The target is HypA from Candidatus Hakubella thermalkaliphila, a maturation factor of the kind that helps deliver nickel to hydrogenases. The site combines a helical face with neighbouring strands, and the binder is a nanobody, numbered sequentially along its chain. Every structure and binding outcome here is a computer prediction, not a measurement.

Target sequence: MHEFSITQDMINVVVDQAKKSGARKVKRVSLALGELSSVTEESVNFCFQALSKGTIAEGAELIFRTVPATYRCHQCQEQFSGEEDRLTCPRCGGSQISLVEGNDILVESIEAEA

Starting nanobody: QVQLVESGGGLVQAGGSLRLSCAASGFTYPIKQTAWYRQAPGKEREWVAAIDVTGGTTRYADSVKGRFTISRDNAKNTVYLQMNSLKPEDTAVYYCNVQASPGRGLSMSYWGQGTQVTVSA

Predicted structure:
Amino acid sequence: MHEFSITQDMINVVVDQAKKSGARKVKRVSLALGELSSVTEESVNFCFQALSKGTIAEGAELIFRTVPATYRCHQCQEQFSGEEDRLTCPRCGGSQISLVEGNDILVESIEAEA
Amino acid sequence: QVQLVESGGGLVQAGGSLRLSCAASGFTYPIKQTAWYRQAPGKEREWVAAIDVTGGTTRYADSVKGRFTISRDNAKNTVYLQMNSLKPEDTAVYYCNVQASPGRGLSMSYWGQGTQVTVSA
């Protein structure tokens, strides 16, 4: 499942980073979740509880914030937050628009203890 | 081993300038963005500026726009924050933040230890 794969990769990186800093336990992981991400807060929480067992990340608190979608017009380089149904650049009316932020999950910070 | 080393902080009079550096090394994943954040005593950490490594696009918080410039030296793998027309309100610990991605919709933030900037009246 997609959410299991992403959550496993996240746990691996978090654990590696915590161990490199000398930590023996991860207390908290702060996550920025893109509003268009393929995973949800609930799905990540569920997968994390299952996949973190036996690691130093087991029992860590997950803190989420939502990141709104941000788009760029390739005609005029304007960046803008999406309204639903927006199909054109609000500055120049161009239709060559791509998503530049809001489609992934970011580990913003880790709180760990030795 | 990933290392982020900030430098260039110090004490400066209002109206003066400082240039901060963030030297990055040891990354095994592609770097997507380098940013500067700052935190004044008793306040939350706030975003200041960012540079997109792949596209070279720069962005600034309104409070620093026109006074601060973020830039990258590819040869040294170092990002700079040129801070001009400094105000006492700019006094803070400045942190370098690097985001790198192992792929698959996941990104990871790395933080430096911070460098103190103090602007006296």

At the start, the binder's CDR3 loop pairs backbone to backbone with the target's Ile105 and Val107, while its side chains reach the target's helix at Asp9, Met10, Val13 and Gln17. Each mutant is made from, and compared with, the working design, meaning the best so far. All mutations are in the binder.

How would you rate Tyr29 to Phe with Arg104 to Asn? Most likely neutral, by prediction. In CDR1, Tyr29 rests against the target's Val13, which Phe only grazes. In CDR3, Arg104 hydrogen-bonds to the target's Ser5 and forms a salt bridge with Asp9, whereas Asn keeps just a hydrogen bond to Asp9. That salt bridge seems dispensable, and the starting design stays.

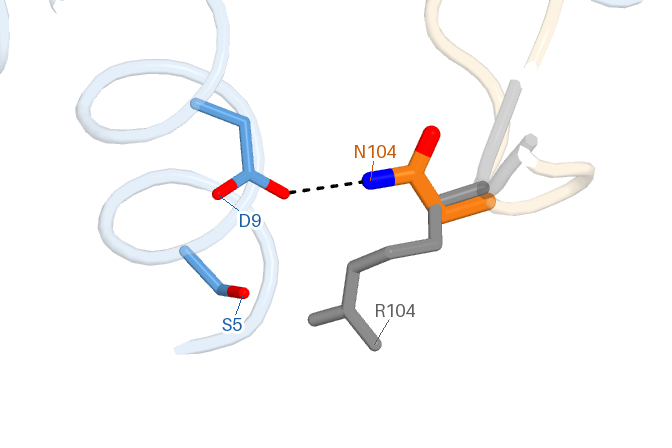
Arg104 to Asn beside the target's Ser5 and Asp9, with the old side chain gray, the new one orange and target residues blue. The close-ups each come from a single predicted structure, whose polar contacts are dashed; some don't hold up in repeat predictions, and the text doesn't count them.

Does Gly103 to Ser with Ser109 to Glu strengthen binding? Yes, predicted binding improves. Gly103 has no lasting contact, but Ser offers a hydroxyl and hydrogen-bonds to the target's Asp9. Glu109 keeps the backbone bond to the target's Val107 and touches Leu106, though it sits near the like charge of Glu108. The binder's Pro102 also gains contact with Val13, and its Tyr110 a hydrogen bond to Gln17. Both mutations enter the working design.

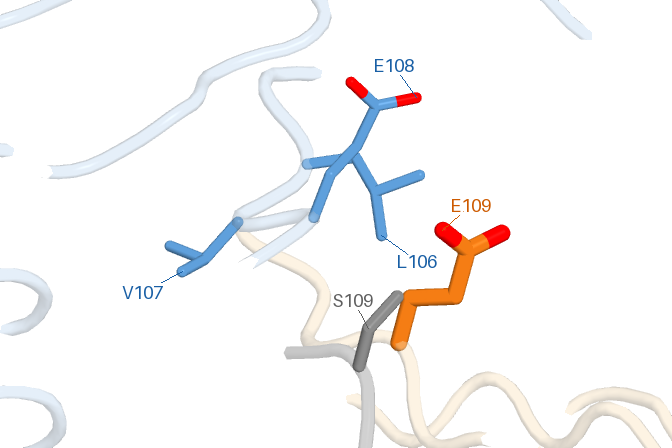
Ser109 to Glu beside the target's Leu106, Val107 and Glu108.

Is Ser103 to Gly with Ser107 to Asn worth synthesizing for tighter binding? No, it is predicted to bind far worse, and no reliable bound arrangement emerges. Gly gives up the hydroxyl that reaches the target's Asp9. Ser107 lies amid the strand pairing, bonding to the target's Asp104 and the backbone of Ile105 and Val107, where Asn may be too bulky.

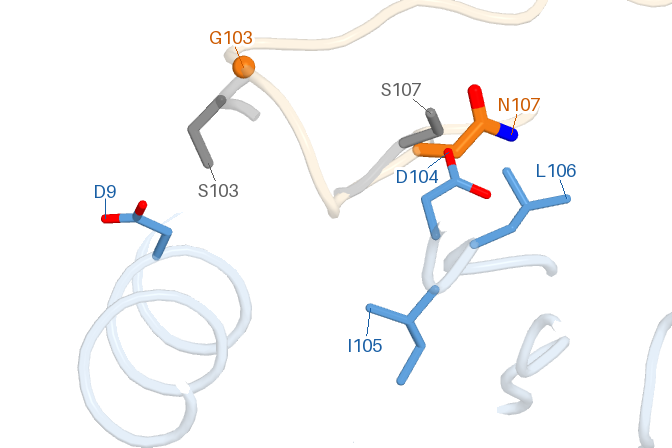
Ser107 to Asn and Ser103 to Gly, overlaid on the earlier pose, with the target's Asp9, Asp104, Ile105 and Leu106.

Is binding preserved, improved or reduced after Tyr29 to Gln with Ser107 to Asn? Sharply reduced, in the prediction, with no dependable placement of the binder. Gln replaces the ring against the target's Val13 with a polar amide. Asn107 is shared with the previous mutant, which casts suspicion on it without isolating it.

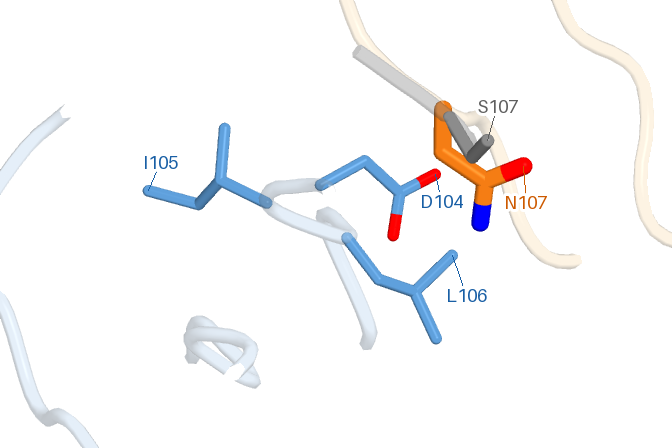
Ser107 to Asn, overlaid on the earlier pose, with the target's Asp104, Ile105 and Leu106.

What are Pro102 to Ser and Met108 to Leu likely to do? They are expected to diminish binding greatly, leaving the docking uncertain. Both original CDR3 residues touch the target's Val13, and Met108 also meets Val107. Ser may loosen a loop that proline stiffens, or Leu may fit poorly despite being hydrophobic.

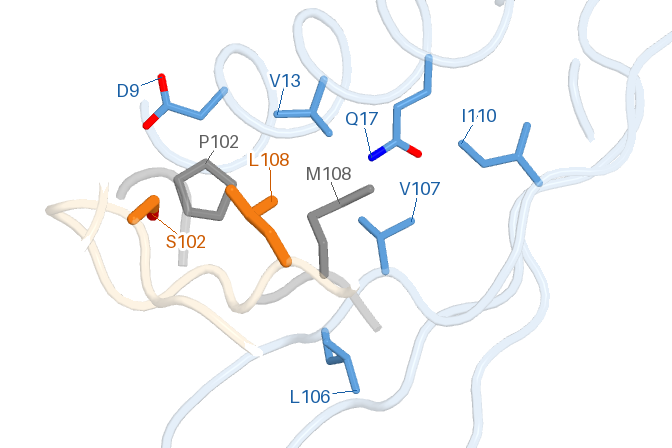
Met108 to Leu and Pro102 to Ser near the target's Asp9, Val13, Gln17 and Val107.

How do Tyr29 to Gly and Thr57 to Ile rate? Harmful, the prediction suggests. Gly has no side chain to cover the target's Val13, and the binder's Tyr110 loses its hydrogen bond to Gln17. In CDR2, Ile lies against the target's Arg72, which Thr only brushes, but this and small gains elsewhere apparently fail to compensate.

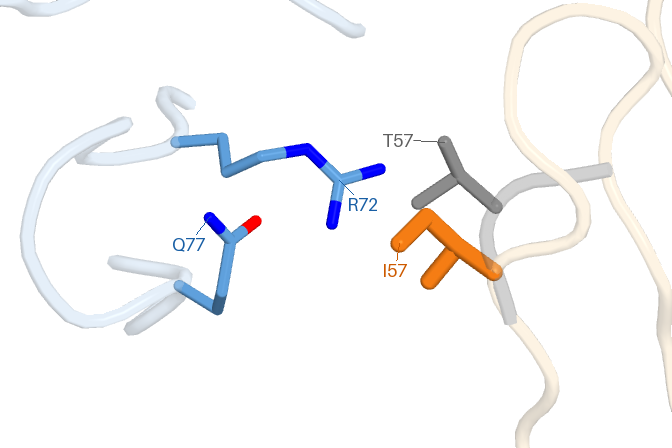
Thr57 to Ile beside the target's Arg72 and Gln77.

Does Tyr29 to Leu with Ser103 to Asn tighten binding? No, modelled binding gets much weaker. Leu still touches the target's Val13, and Asn still hydrogen-bonds to Asp9, so the contacts do not explain the drop.

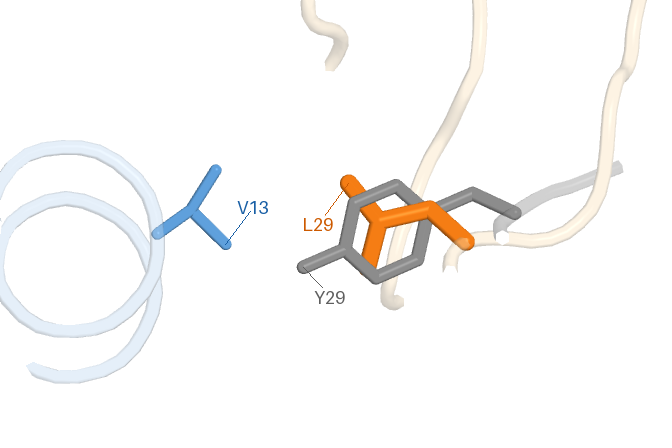
Tyr29 to Leu beside the target's Val13.

Would Ser103 to Gly with Tyr110 to Leu be worth making? No, it is expected to bind worse. The hydrogen bonds from these positions to the target's Asp9 and Gln17 both vanish, and Leu meets the target's Ala112 instead. The binder shifts, losing contacts with the target's Leu106 and Val107, which suggests that one or both polar groups help position it.

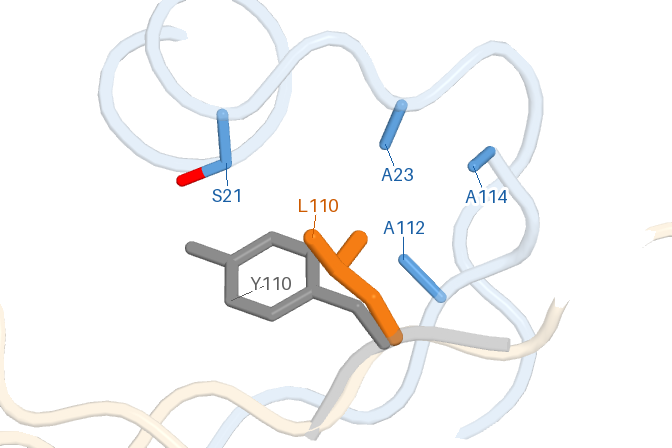
Tyr110 to Leu, with the old binder overlaid on the new pose, near the target's Ser21, Ala23, Ala112 and Ala114.

Do Thr57 to Trp and Glu109 to Asn preserve, improve or reduce binding? Predicted binding is preserved. The broad Trp ring covers the target's Arg72 and Gln79, while Asn removes the like charge near Glu108 and bonds to that residue's backbone. However, the binder's Tyr29 leaves Val13 and its Tyr110 loses the bond to Gln17. Gains and losses may cancel, and the working design is unchanged.

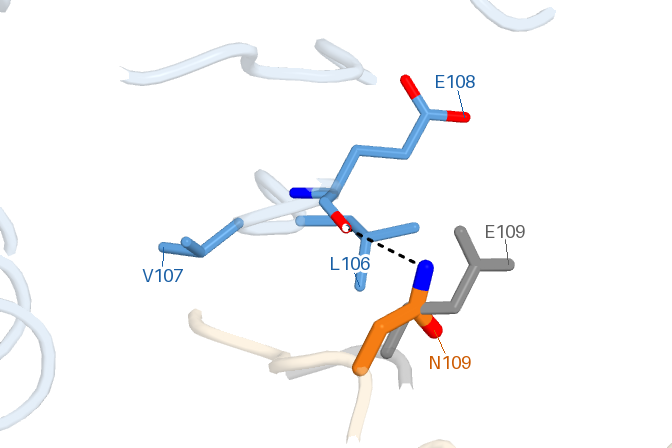
Glu109 to Asn beside the target's Leu106, Val107 and Glu108.

What should we expect from Ser107 to Val with Met108 to Gln? A steep fall in predicted binding, with no credible complex. Val lacks a hydroxyl to offer the target's Asp104, and Gln brings a polar amide to the hydrophobic Val13 and Val107. Either could unsettle the strand pairing.

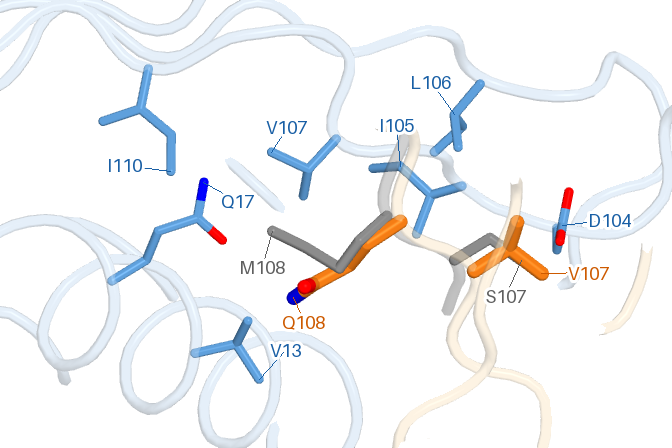
Ser107 to Val and Met108 to Gln, overlaid on the earlier pose, with the target's Val13, Gln17 and Asp104 to Val107.

How would you judge Thr57 to Trp with Leu106 to Arg? Very harmful, by prediction, and the binder finds no settled position. Trp57 has already been tolerated, so Arg is the likelier cause. The binder's Leu106 nestles against the target's Asp9 and Met10, a spot that may not accommodate a long, charged side chain.

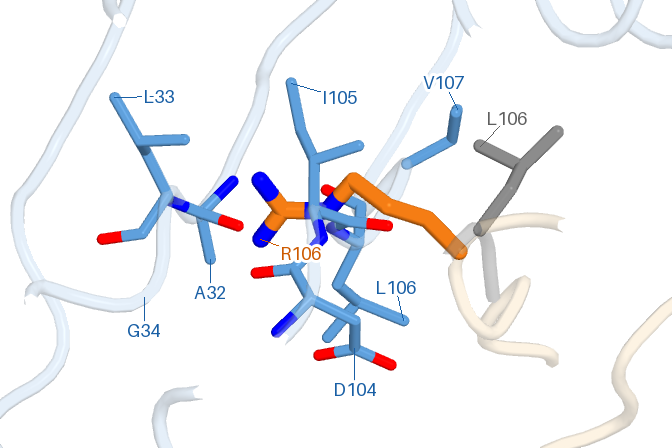
Leu106 to Arg, overlaid on the earlier pose, with the target's Ala32 to Gly34 and Asp104 to Val107.

Does Tyr29 to His with Gly105 to Leu strengthen binding? No, computed binding is far weaker, and no trustworthy arrangement appears. His offers the target's Val13 a smaller, more polar ring. Gly105 bonds to the backbone of the target's Ile105, and a side chain there may crowd the pairing or restrict the loop.

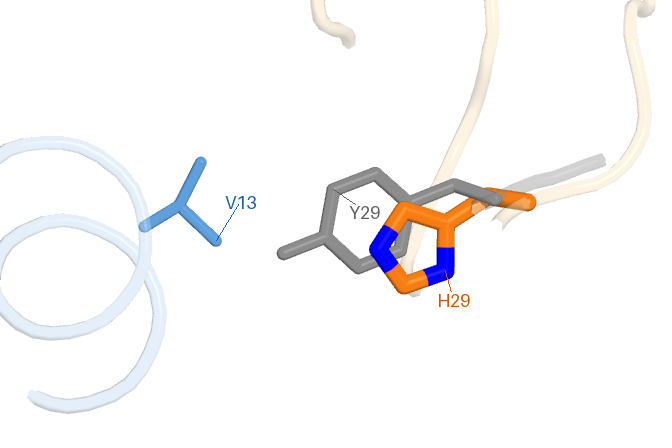
Tyr29 to His, overlaid on the earlier pose, beside the target's Val13.

Is Met108 to Asn with Glu109 to Leu worth synthesizing? No, it is predicted to bind much worse, without a convincing docked structure. Leu removes the like charge near the target's Glu108, but short, polar Asn is a poor substitute for Met against Val13 and Val107, and is plausibly the greater problem.

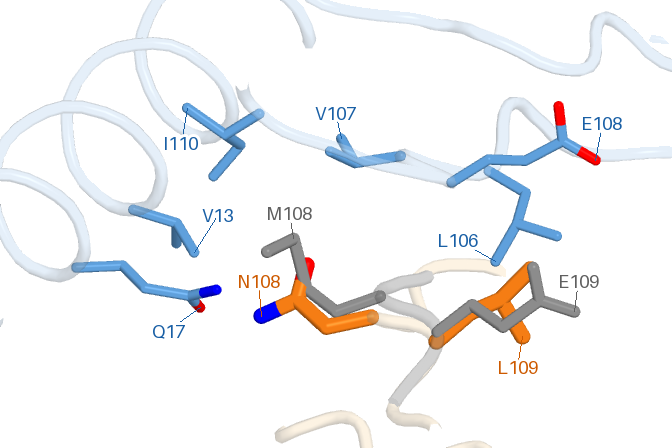
Met108 to Asn and Glu109 to Leu, overlaid on the earlier pose, with the target's Val13, Gln17 and Leu106 to Glu108.

Is binding preserved, improved or reduced by Thr57 to Trp with Glu109 to Ser? Improved, according to the prediction. Trp now spans the target's Arg72, Gln79 and Val100, and Ser sits against Glu108 without repulsion. The binder's Arg59 gains a salt bridge to Glu101 and its Trp111 a bond to the backbone of Glu108, although its Tyr110 loses the bond to Gln17. This differs from the Trp57 and Asn109 mutant only at 109, so Ser appears the better fit there. Both mutations are carried forward.

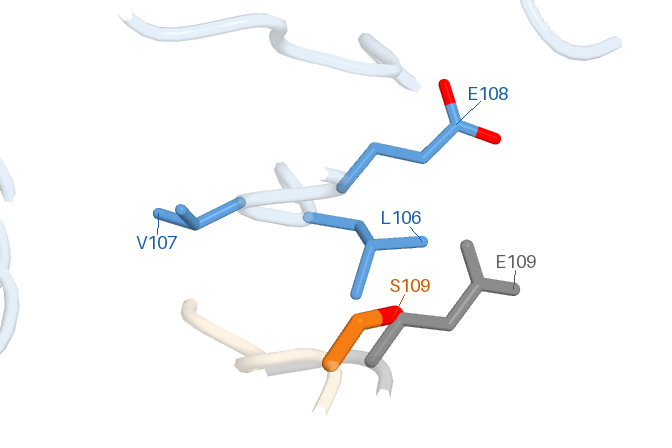
Glu109 to Ser beside the target's Leu106, Val107 and Glu108.

What are Trp57 to Glu and Arg59 to Thr likely to do? They are predicted to diminish binding. Glu forms a salt bridge with the target's Arg72 and a hydrogen bond to His74, but gives up the ring's contact with Gln79 and Val100. The shorter Thr loses the salt bridge to Glu101 and scarcely reaches Gln79. The new polar bonds seem not to repay these losses.

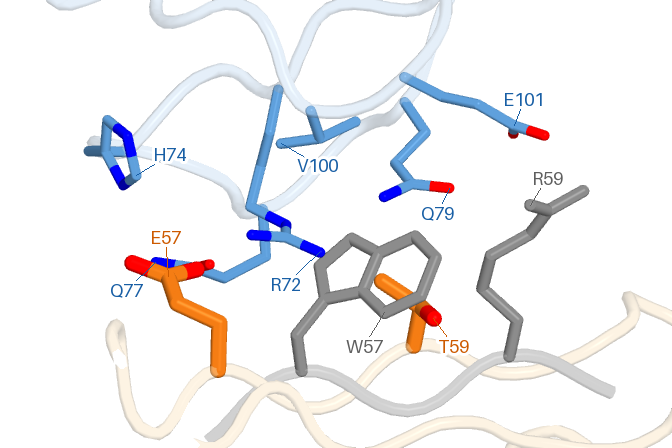
Trp57 to Glu and Arg59 to Thr near the target's Arg72, His74, Gln79, Val100 and Glu101.

What rating suits Lys32 to Pro with Arg59 to Gly? Strongly harmful, as modelled. Two salt bridges disappear, from Lys32 in CDR1 to the target's Asp104 and from Arg59 to Glu101, and neither replacement makes steady contact. The binder's Ser109 and Trp111 also lose hold of the target's Glu108. Lost charge pairing or altered loop shape could be responsible.

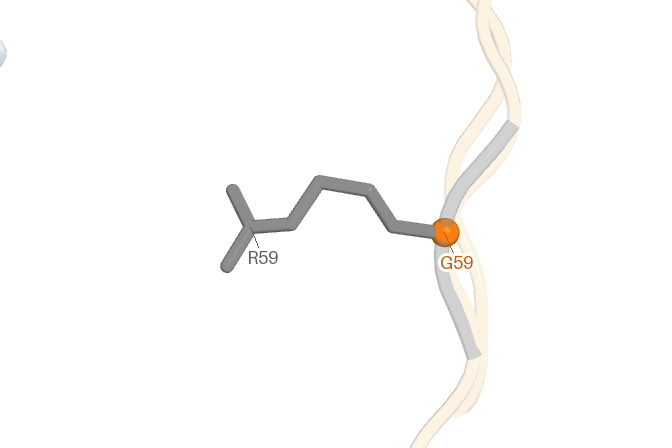
Arg59 to Gly, with the old binder overlaid on the new pose and no target residue near enough to draw.

Does Gly55 to Asp with Met108 to Ile strengthen binding? Yes, it is predicted to. Gly55 in CDR2 makes no lasting contact, whereas Asp forms a salt bridge with the target's Arg72. Ile keeps the hydrophobic contact with the target's Val13 and Val107, though not Met's reach to Gln17 and Ile110, and its branched shape generally suits strands. The binder's Arg59 loses its bridge to Glu101. The pair joins the working design, with the credit unassigned.

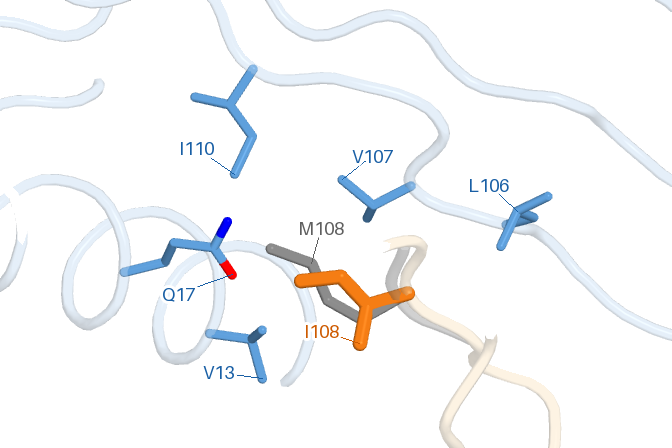
Met108 to Ile among the target's Val13, Gln17, Leu106, Val107 and Ile110.

Would Leu106 to Thr with Ser109 to Tyr repay synthesis? No, its expected binding is worse. Thr still touches the target's Asp9 and Met10, but offers less hydrophobic surface. Tyr spreads over the target's Leu106 and Glu108, while the binder's Gln99 loses contact with that leucine, perhaps crowded out.

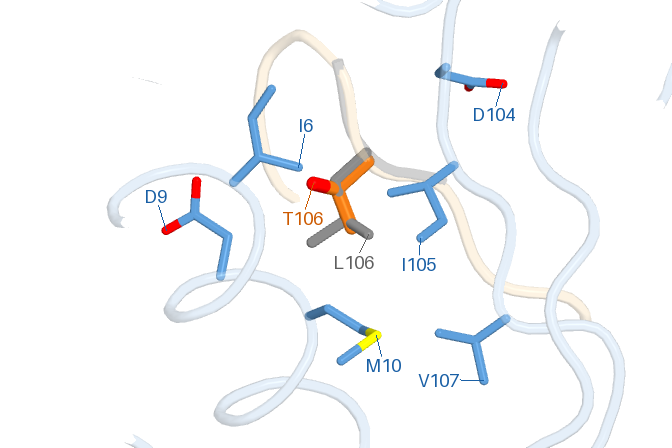
Leu106 to Thr near the target's Ile6, Asp9, Met10, Ile105 and Val107.

Do Ser107 to Arg and Ile108 to Arg preserve, improve or reduce binding? They reduce predicted binding greatly. Arg107 forms a salt bridge with the target's Asp104, but the binder's Lys32 loses its own. Arg108 adds hydrogen bonds to Gln17 and the target's backbone, yet puts charge against Val13 and Val107, and the binder's Tyr29 leaves Val13. Burying bulky, charged groups may cost more than the new bonds return.

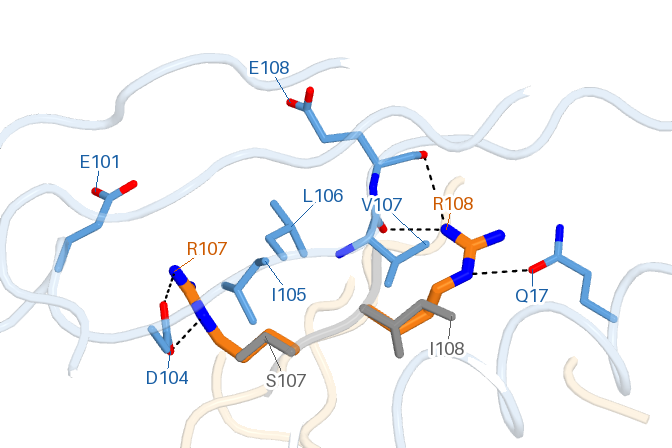
Ser107 to Arg and Ile108 to Arg, with the target's Gln17, Glu101 and Asp104 to Glu108.

The best design overall carries Gly55 to Asp, Thr57 to Trp, Gly103 to Ser and Met108 to Ile. Its interface is confidently modelled, and its predicted binding is far better than the starting nanobody's.

Final nanobody: QVQLVESGGGLVQAGGSLRLSCAASGFTYPIKQTAWYRQAPGKEREWVAAIDVTDGWTRYADSVKGRFTISRDNAKNTVYLQMNSLKPEDTAVYYCNVQASPSRGLSISYWGQGTQVTVSA

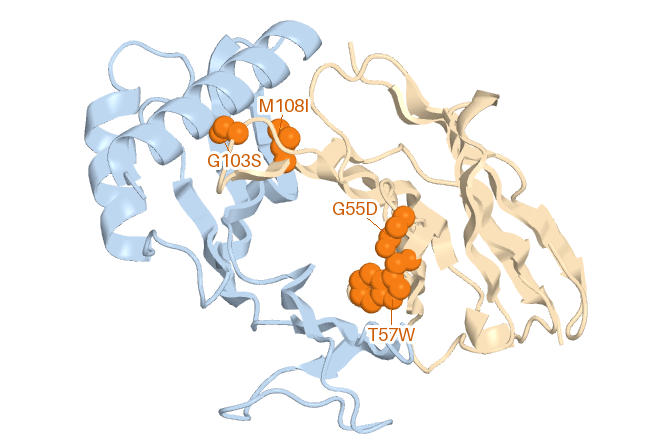
The final complex, with the target pale blue, the binder pale orange and side chains that differ from the start as orange spheres.

Because the mutations come in pairs, preferences at single positions are inferences. The predictions favor a CDR3 that pairs with the target's strand at Ile105 and Val107, using Gly at binder position 105 and small Ser residues at 107 and 109. Against the target's helix, they favor Leu106 by Met10, Ser103 bonding to Asp9, Tyr110 by Gln17, and Ile or Met at 108, with Pro102 and an aromatic residue at 29 near Val13. Beyond that core, they favor binder Trp57 across the target's Arg72, Gln79 and Val100, Asp55 opposite Arg72, Arg59 by Gln79, and Lys32 opposite Asp104.

They disfavor larger side chains at binder positions 105 and 107, polar or charged ones at 106 and 108, and stripping away the basic residues at 32 and 59. Even Leu at 108 is suspect, and extra hydrogen bonds or salt bridges do not appear to make up for a poorer fit.